A nanobody against a bacterial ankyrin-repeat protein

The target is a protein from Enterobacterales, or possibly one domain of it, with three ankyrin repeats. The site is made mostly of loops, bordered by helices, and mixes nonpolar side chains with charged ones.

Target sequence: MSIILNKVKAFTNTKENRIEKLLFSNDIDLVKRVLITHPDINLNFINDEGKTALFGADYLKAEALINAGININAKDKDGNTALFFSDYMTSNLLLNKGANVNHRNNFGMTAIFRADRSKASLLIKAGARVNFKSHVDNTTALQMAYIRRDEAVMTVLIEAGADIHHNWRGYSAHAKAFMTTINERQAA

Starting binder, a nanobody of 123 residues: QVQLQESGGGLVQAGGSLRLSCAASERLFSTKSMGWFRQAPGREREFLAQINPSGDSTYYAESVKDRTTISRDNAKNTVYLEMNNLNADDTGIYFCAAYPTGPFGFIGDTSYWGQGTQVTVSS

Predicted starting complex, target first:
């Protein structure tokens, strides 16, 4: 209690230091204390990347910020939301609390474009569309997974209806070959 | 220089042309794709054109490809956007961006954005 209160007092005693910067701390007890002691805090405060404190927050911090009323769908400078950067458990929380699963950033990409297997499955269950094409070169999530050589994500996307025929620099041919391999493995 | 600086905006008559410049730091210019985007009030940011670091690959949004050219000048670390036959729908803030080369790398790799330059098309 007193150590955390002293940290809050020391920080707020300088005119150049905004109390909102404490929300970006990885110390959840400090963040919770600041939310209690400063109920009028600007939750929309952004860092140099245009990110609120919700970006990259673990489950407990995200829960505290959401309960305080932070904008779940705030965009950074690339048009990403916190859902783009969250781990599996935090992504589930964000989705349950109103994160837009199909939000497209400035490049036309959604959170599923770079998701790992477990997050991709979660996003699909939450209604993620799997066939959006990026604005910049018509890339899909399946093609990005192929370029990363992430067969687990490719499997999840194909099973959810990802278009194996969309051709970008020859990648549709590779997606067809991978689908044949999946079918052979499952039949064995 | 780690910033992107757009220039060349302003008022243009319908049917006219715009010619925008974006000066970049040498590091960004030599390692990142360079792109142009625009944003009308109340609208989402729209991709227009992209050029890779070597300059041998360009890509254009379908809606503007017939009247748009992106190019680069390696000596000046500058990328250019030319767009002809402007109409009122071309009004907006035009942004230069530098981002990982294709197919983008990963979302979350550092992208860089200029402050934007206003283009207004009047009839």
């Amino acid at each position: 209690m007193s150590i955390i209160l002293n940290k809050v007092k020391a920080f707020t005693n300088t005119k150049e230091n905004r109390i909102e910067k404490l929300l970006f701390s990885n110390d959840i007890d400090l963040v919770k204390r600041v939310l209690i002691t400063h109920p009028d805090i600007n939750l929309n405060f952004i860092n140099d990347e245009g990110k609120t404190a919700l970006f990259g927050a673990d489950y407990l911090k995200a829960e505290a910020l959401i309960n305080a009323g932070i904008n779940i769908n705030a965009k950074d400078k690339d048009g990403n939301t916190a859902l783009f950067f969250s781990d599996y458990m935090t992504s589930n929380l964000l989705l349950n609390k109103g994160a837009n699963v199909n939000h497209r950033n400035n490049f036309g990409m959604t959170a599923i474009f770079r998701a790992d297997r477990s997050k991709a499955s979660l996003l699909i269950k939450a209604g993620a569309r799997v066939n959006f094409k990026s604005h910049v070169d018509n890339t899909t999530a399946l093609q990005m997974a192929y370029i990363r050589r992430d067969e687990a994500v490719m499997t999840v996307l194909i099973e959810a209806g990802a278009d194996i025929h969309h051709n970008w620099r020859g990648y549709s041919a590779h997606a067809k070959a991978f689908m044949t391999t999946i079918n052979e493995r499952q039949a064995a | 220089q780690v910033q992107l600086q757009e220039s060349g905006g302003g008022l243009v008559q319908a049917g006219g042309s715009l010619r925008l410049s974006c000066a970049a730091s040498e590091r960004l210019f030599s390692t990142k794709s360079m792109g142009w985007f625009r944003q009308a009030p109340g609208r989402e940011r729209e991709f227009l054109a992209q050029i890779n670091p070597s300059g041998d690959s360009t890509y254009y949004a379908e809606s503007v490809k017939d009247r748009t050219t992106i190019s680069r000048d390696n000596a000046k670390n500058t990328v250019y956007l030319e767009m002809n036959n402007l109409n009122a729908d071309d009004t907006g803030i035009y942004f230069c961006a530098a981002y990982p080369t294709g197919p983008f790398g990963f979302i979350g790799d550092t992208s860089y954005w200029g402050q934007g330059t206003q283009v207004t098309v009047s009839s």

Residues are numbered sequentially along each chain, not by an antibody scheme. Every structure and every effect on binding described here comes from computation, not measurement.

At the start, target Phe107 lies against binder Phe37, Tyr99 and Trp113, and target Val136 against binder Phe47, Tyr59, Tyr99 and Phe104. Binder Glu44 forms a salt bridge with target Lys75. Each step makes substitutions in the parent, meaning the best design so far.

1. T101P, P103L and I107L alter the binder's CDR3 loop. In the parent, Thr101 has no lasting contact, Pro103 rests on target Ile147 and Trp168, and Ile107 lies against target Arg114. Next to the parent, the variant is predicted to bind far worse. It cannot be placed reliably on the target. Proline restricts the backbone, so adding one and removing another may reshape the loop, although the three effects cannot be separated.

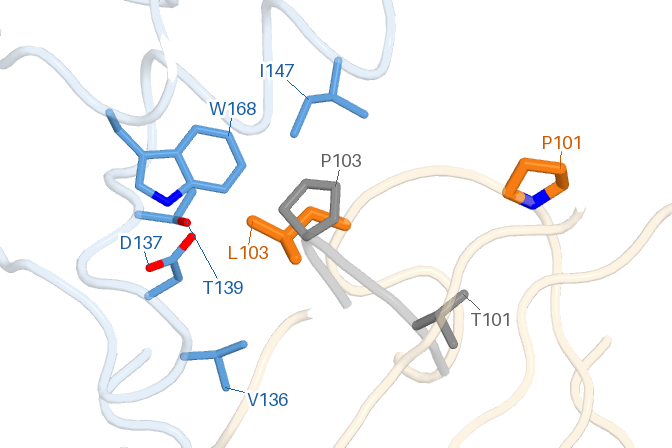
P103L and T101P near target Val136, Ile147 and Trp168, with old side chains gray, new ones orange and target residues blue. Here and below, any dashes link polar atoms that lie close in one sampled model; a bond that most other predictions lack is treated as absent in the text.

2. Q50L and Y59S in CDR2 accompany F104Y in CDR3. All three original residues meet target Val136, Gln50 only lightly. The combination is worth a look because it impairs predicted binding. No dependable binding geometry emerges. Removing one ring and adding a hydroxyl to another may spoil the nonpolar enclosure of the valine.

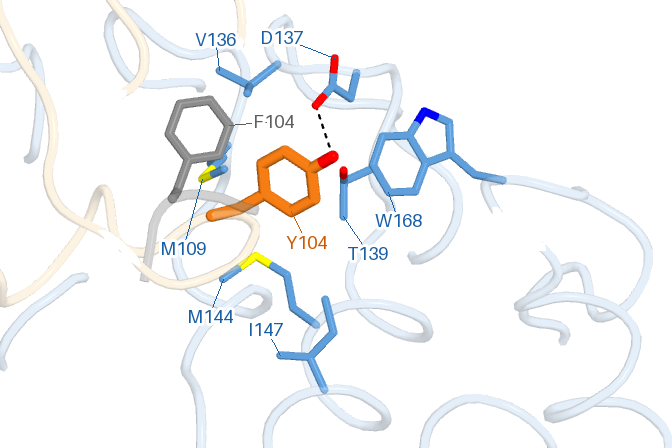
F104Y with target Met109, Val136, Met144 and Ile147.

3. P103L and I107L are now combined with G108S. Binder Pro103 touches target Ile147 and Trp168, binder Ile107 touches target Arg114, and the glycine has no regular partner. Engineered into the parent, these substitutions greatly loosen modelled binding. The variant's position is uncertain. The two leucines shared with step 1 are plausible causes, but neither is tested alone.

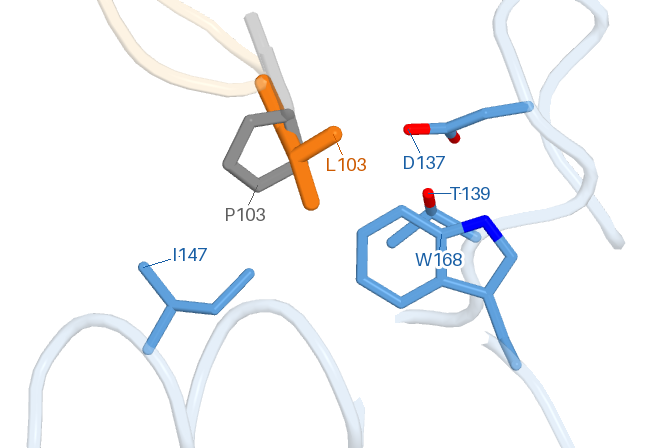
P103L beside target Asp137, Thr139, Ile147 and Trp168.

4. Y99S and F104I replace two aromatic residues of CDR3. Tyr99 spans target Phe107 and Val136, and Phe104 also covers that valine. Computed binding under this pair is severely impaired. The binder finds no well-defined seat, perhaps because the smaller side chains leave too much of the nonpolar patch uncovered.

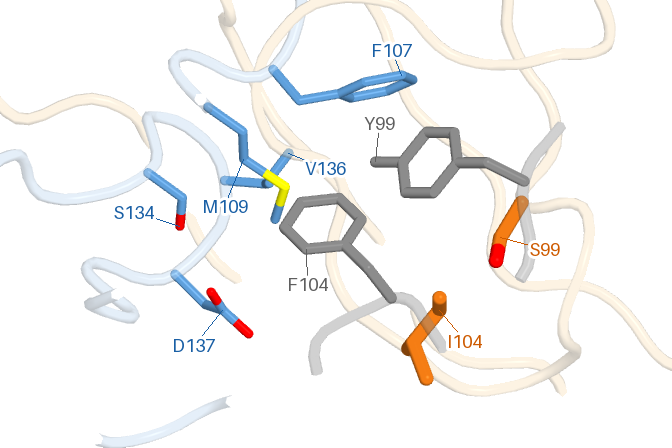
F104I and Y99S, with the variant laid onto the parent's pose, near target Phe107, Met109 and Val136.

5. Y99M puts a flexible thioether in place of the binder ring touching target Phe107 and Val136, while I107W enlarges the residue next to target Arg114. The pair is predicted to weaken binding greatly. With no trustworthy complex to inspect, either substitution could be responsible.

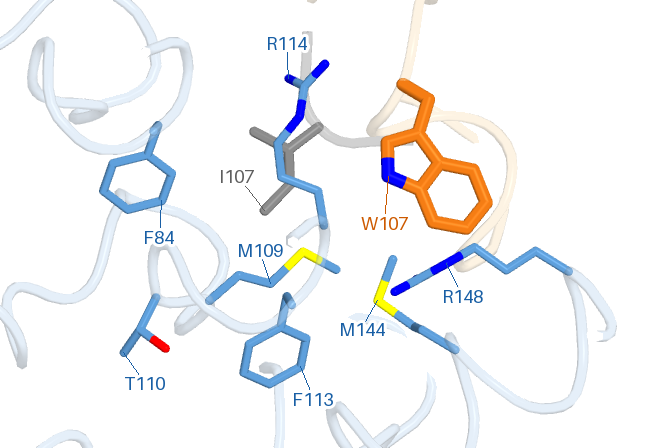
I107W among target Phe84, Met109, Arg114 and Met144.

6. S111V changes a CDR3 serine that grazes target Asp78 and Phe107. Given this substitution, the expected binding drops. The valine packs against both residues, binder Phe106 reaches target Phe107, and binder Asp109 gains a salt bridge to target Arg114, but binder Tyr99 loses target Val136. That loss, or the cost of setting a nonpolar group against a carboxylate, may outweigh the gains. The starting design is still the parent.

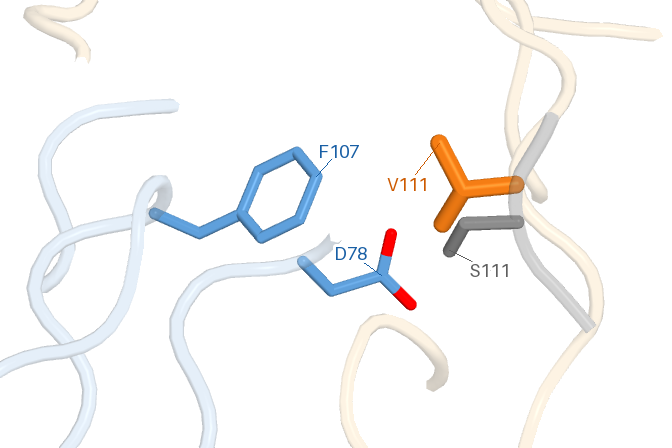
S111V beside target Asp78 and Phe107.

7. G102R and I107W bring two large side chains into CDR3. Gly102 has no persistent contact, and Ile107 leans on target Arg114. Compared with the parent, this variant is predicted to bind better, and both substitutions are carried forward. The contacts do not explain the gain, since Arg102 finds no steady partner and Trp107 only brushes target Arg114.

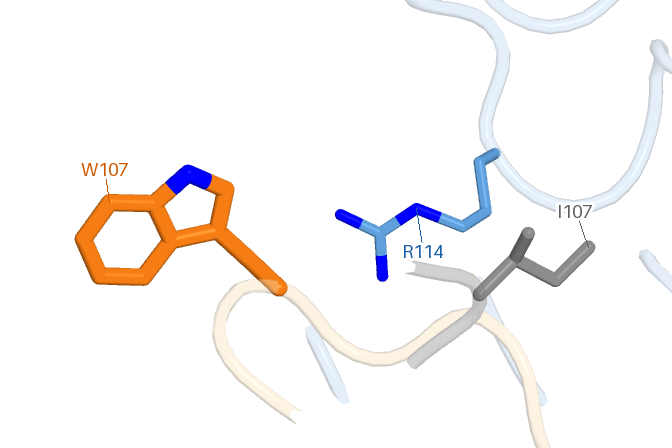
I107W near target Arg114, with the old binder laid onto the new pose.

8. L28I moves the branch point of a CDR1 side chain that has no regular contact with the target. It merits a look because predicted binding hardly moves. Ile28 makes no lasting contact either, which probably explains the tolerance. Elsewhere, binder Trp113 gains packing and a backbone hydrogen bond with target Lys77, while binder Phe104 leaves target Val136. The parent is retained.

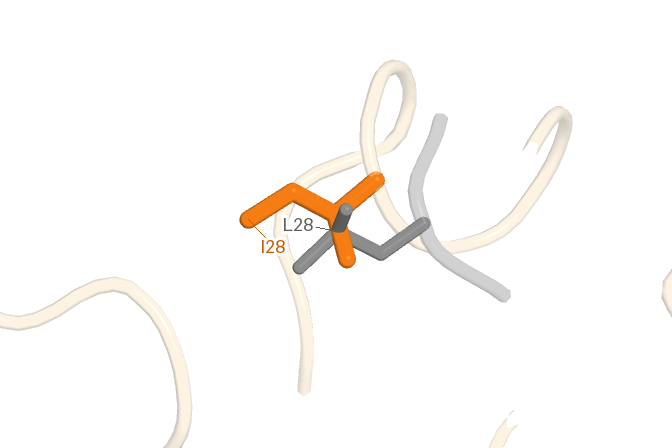
L28I, with no target residue close enough to be drawn.

9. Y99M is made alone, replacing the binder tyrosine that rests on target Phe107 and Val136. Built into the parent, it sharply loosens computed binding. No reliable arrangement of the two proteins is found. As this parent sits on the target, methionine apparently cannot stand in for the flat, rigid ring.

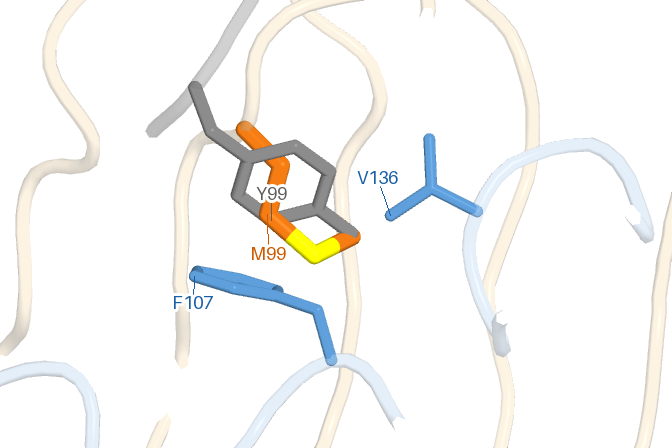
Y99M with target Phe107 and Val136.

10. P103I replaces the binder proline lying on target Ile147, and S111Y the serine in marginal contact with target Asp78 and Phe107. Under these substitutions, predicted binding is heavily impaired. The new contacts cannot be assigned. A less constrained loop and crowding by the tyrosine are both possible causes.

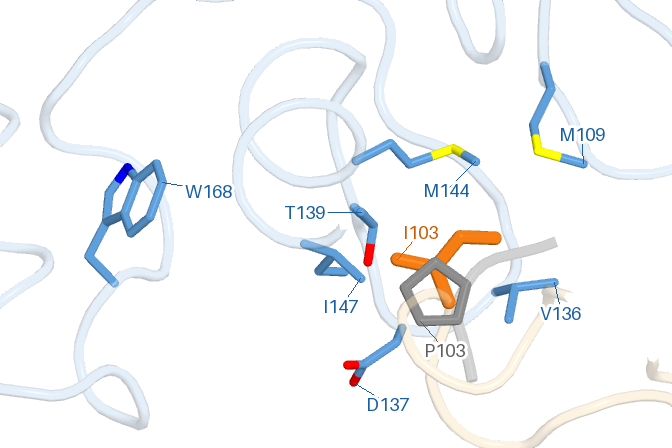
P103I near target Val136, Met144, Ile147 and Trp168.

11. Y59R, Y99E and F104N exchange three binder rings for charged or polar groups. All three rings touch target Val136, the latter two also meet target Phe107, and the last reaches target Met109. Together the substitutions weaken modelled binding by a wide margin. The binder has no settled position, plausibly because these groups are costly to strip of water against a nonpolar surface.

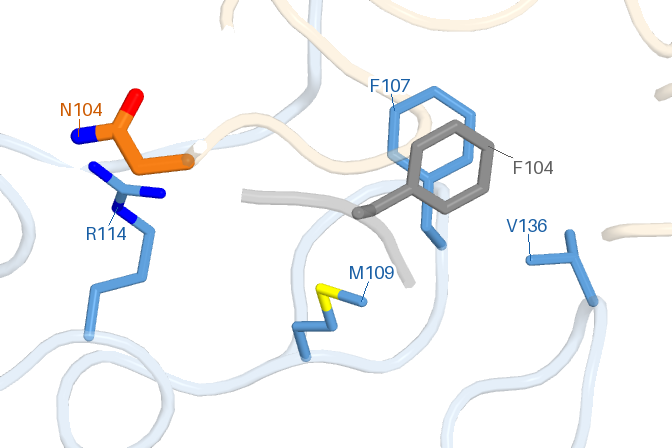
F104N, with the variant laid onto the parent's pose, near target Phe107, Met109, Arg114 and Val136.

12. G108D adds a carboxylate at a CDR3 glycine that has no stable target contact. With this substitution, predicted binding drops steeply. There is no credible complex to explain why. In this parent, the loop may adopt a shape that accommodates the added side chain or its charge poorly.

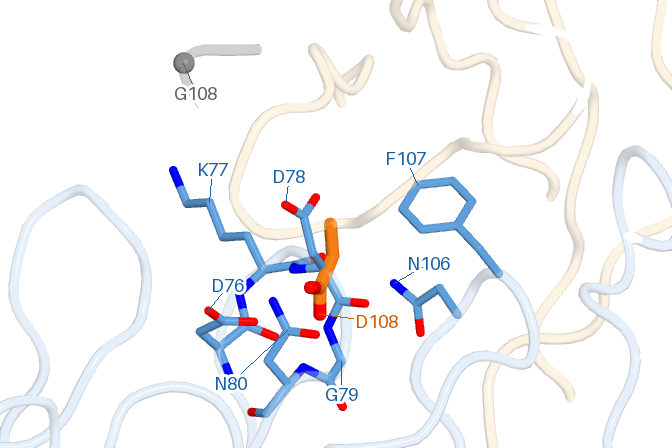
G108D, with the variant laid onto the parent's pose, near target Asp76, Lys77, Asp78 and Phe107.

13. R102G, P103F and T110L all fall in CDR3. Of the original residues, only Pro103 has a consistent partner, target Ile147. Next to the parent, the variant is expected to bind far worse. Its placement is unresolved. Introducing glycine while removing the adjacent proline may leave the loop too mobile. The design from step 7 remains the parent.

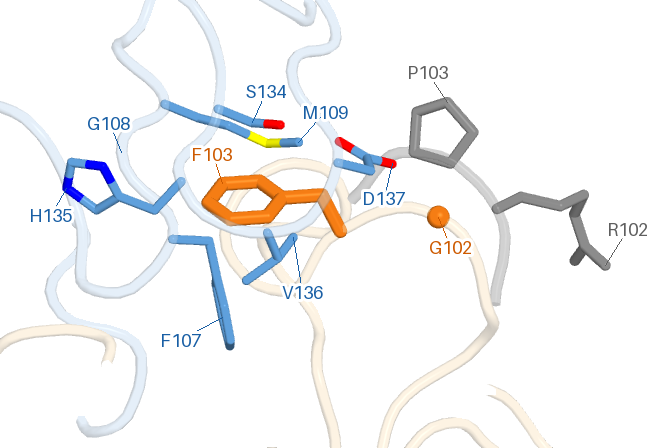
P103F and R102G, with the variant laid onto the parent's pose, near target Phe107, Met109, His135 and Val136.

14. L28I, Y59N and Y99M change one residue in each CDR. Leu28 has no steady contact, Tyr59 lies on target Val136, and Tyr99 on target Phe107 and Val136. The set is worth a look because it improves predicted binding, and it gives the new parent. The binder shifts: Asn59 hydrogen-bonds to the backbone of target His135, and Met99 fits against target Phe107, His135 and Val136. Binder Gln50 and Ser57 gain hydrogen bonds to target Asp137. In exchange, target Val136 loses its backbone bond to Gln50 and its packing with binder Phe47, and binder Arg45 leaves target Asn106. Since L28I alone is neutral and Y99M alone is very unfavorable, Y59N probably enables a new seating in which methionine fits.

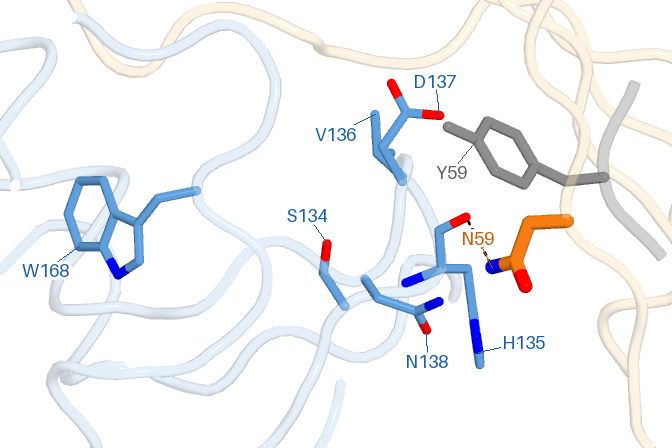
Y59N beside target Ser134, His135, Val136 and Asp137.

15. Q50Y replaces the CDR2 glutamine that touches target Val136 and hydrogen-bonds to both the backbone and the side chain of target Asp137. Modelled binding under Q50Y is impaired, so glutamine stays. The tyrosine packs against both residues and keeps the side-chain bond, but the backbone bond is gone and binder Met99 loses target Val136. New packing of binder Phe104 on target Phe84, Met109 and Arg114 apparently does not compensate. An amide, with its separate donor and acceptor, seems better matched to this loop.

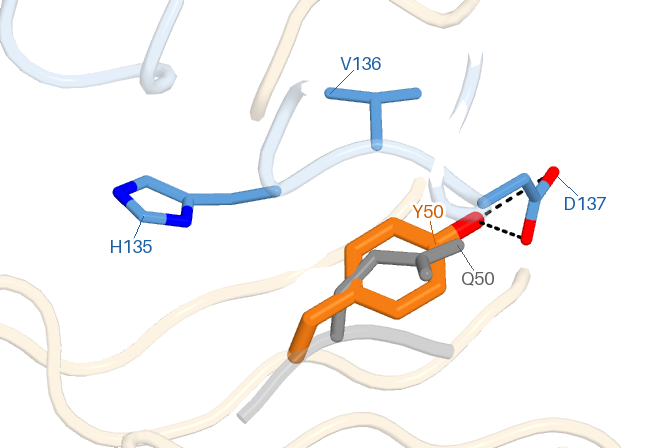
Q50Y with target His135, Val136 and Asp137.

16. G108D is made in the current parent, where binder Gly108 again lacks a stable contact. The substitution improves computed binding and is kept. Asp108 has no steady target partner itself, but binder Arg102 now meets target Ile147, and binder Trp107 meets target Val136 and Ile147, while binder Pro103 leaves target Met144. The effect is probably indirect, through the shape of CDR3. The contrast with step 12 suggests that it depends on the seating acquired in step 14.

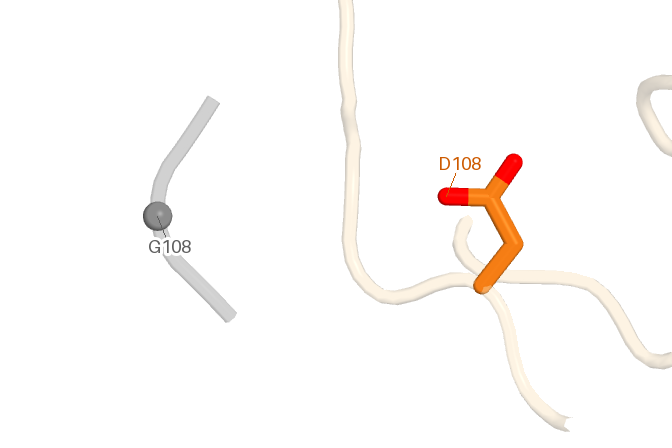
G108D, with the old binder laid onto the new pose and no target residue close enough to be drawn.

17. R102G removes the binder side chain that lies along target Ile147 and Tyr171 and hydrogen-bonds to the latter. Given this substitution, expected binding falls sharply, and arginine is retained. The variant has no convincing position on the target. Arginine likely contributes both aliphatic packing and a polar tip here, and glycine may also slacken the loop.

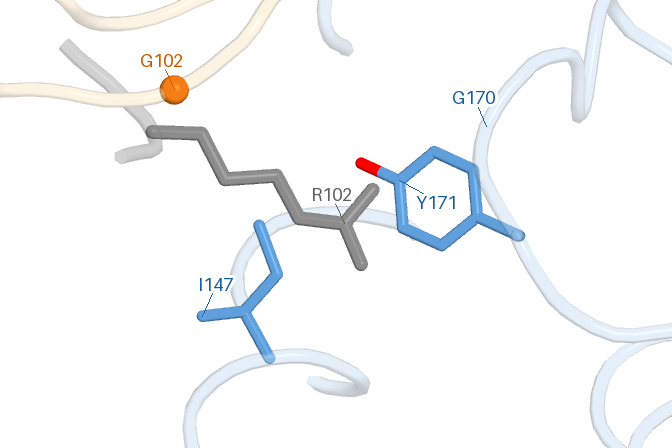
R102G, with the variant laid onto the parent's pose, near target Ile147, Gly170 and Tyr171.

18. S57T, M99Y and S111N enlarge three binder residues. Ser57 hydrogen-bonds to target Asp137, Met99 covers target Phe107 and Val136, and Ser111 bonds to target Asp78 while touching Phe107. Beside the parent, the variant is predicted to bind worse, and it is set aside. Tyr99 and Asn111 keep their predecessors' partners, but the binder shifts, Thr57 and Gln50 lack the bonds to target Asp137, and binder Pro100 leaves target Phe107. Binder Arg45 gains packing on target Asn106, and binder Pro103 on target Thr139 and Met144. The broken polar network is a likely cost, though no single substitution can be blamed.

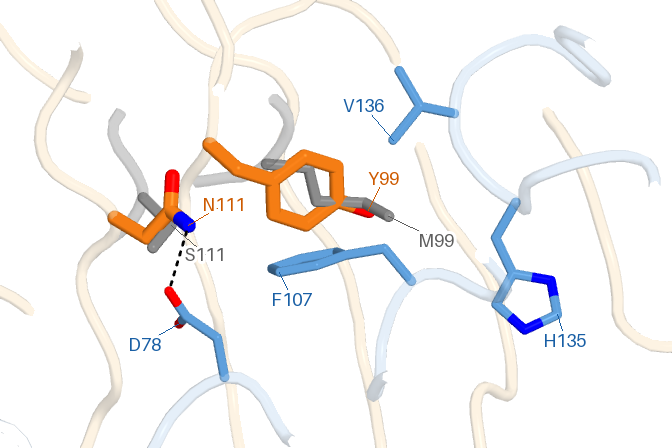
M99Y and S111N with target Asp78, Phe107, His135 and Val136.

The best design is that of step 16, which carries L28I, Y59N, Y99M, G102R, I107W and G108D. It is predicted to bind far better than the start, and its interface is modelled with confidence.

Final sequence: QVQLQESGGGLVQAGGSLRLSCAASERIFSTKSMGWFRQAPGREREFLAQINPSGDSTNYAESVKDRTTISRDNAKNTVYLEMNNLNADDTGIYFCAAMPTRPFGFWDDTSYWGQGTQVTVSS

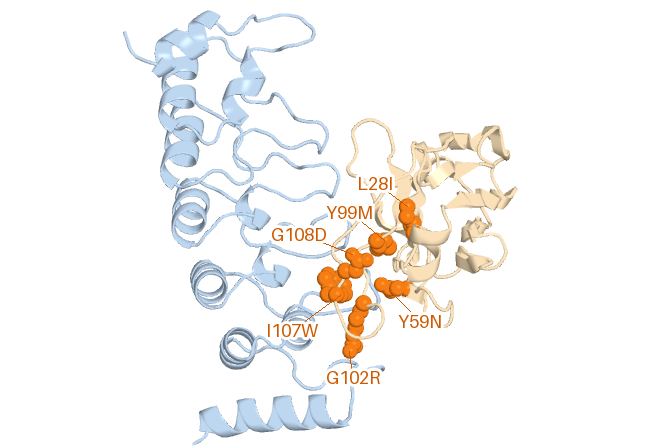
The whole final complex, with the target pale blue, the binder pale orange and side chains that differ from the start as orange spheres.

The predictions favor a binder that covers target Phe107 and Val136 with largely nonpolar groups. Binder Met99 spans both, while Phe37, Pro100 and Trp113 surround the phenylalanine. Binder Trp107 extends the cover from the valine to target Met109, Thr139, Met144 and Ile147. Nearby, the long side chain of binder Arg102 reaches target Ile147 and Tyr171.

Around this core, the predictions favor well-matched polar groups: binder Gln50 and Ser57 for target Asp137, binder Asn59 for the backbone of target His135, and binder Ser111 and the ring NH of Trp113 for target Asp78. The binder's acidic Glu44 and Asp109 pair with target Lys75 and Arg114, respectively.

They disfavor tyrosine at binder position 50, valine at 111 and glycine at 102. Variants that put serine or glutamate at 99, or replace Pro103 or Phe104, also fare poorly, although those changes always come with others. Met99 and Asp108 are favored only in designs that also carry Ile28 and Asn59, so a substitution rejected in one parent can deserve another test once the binder sits differently.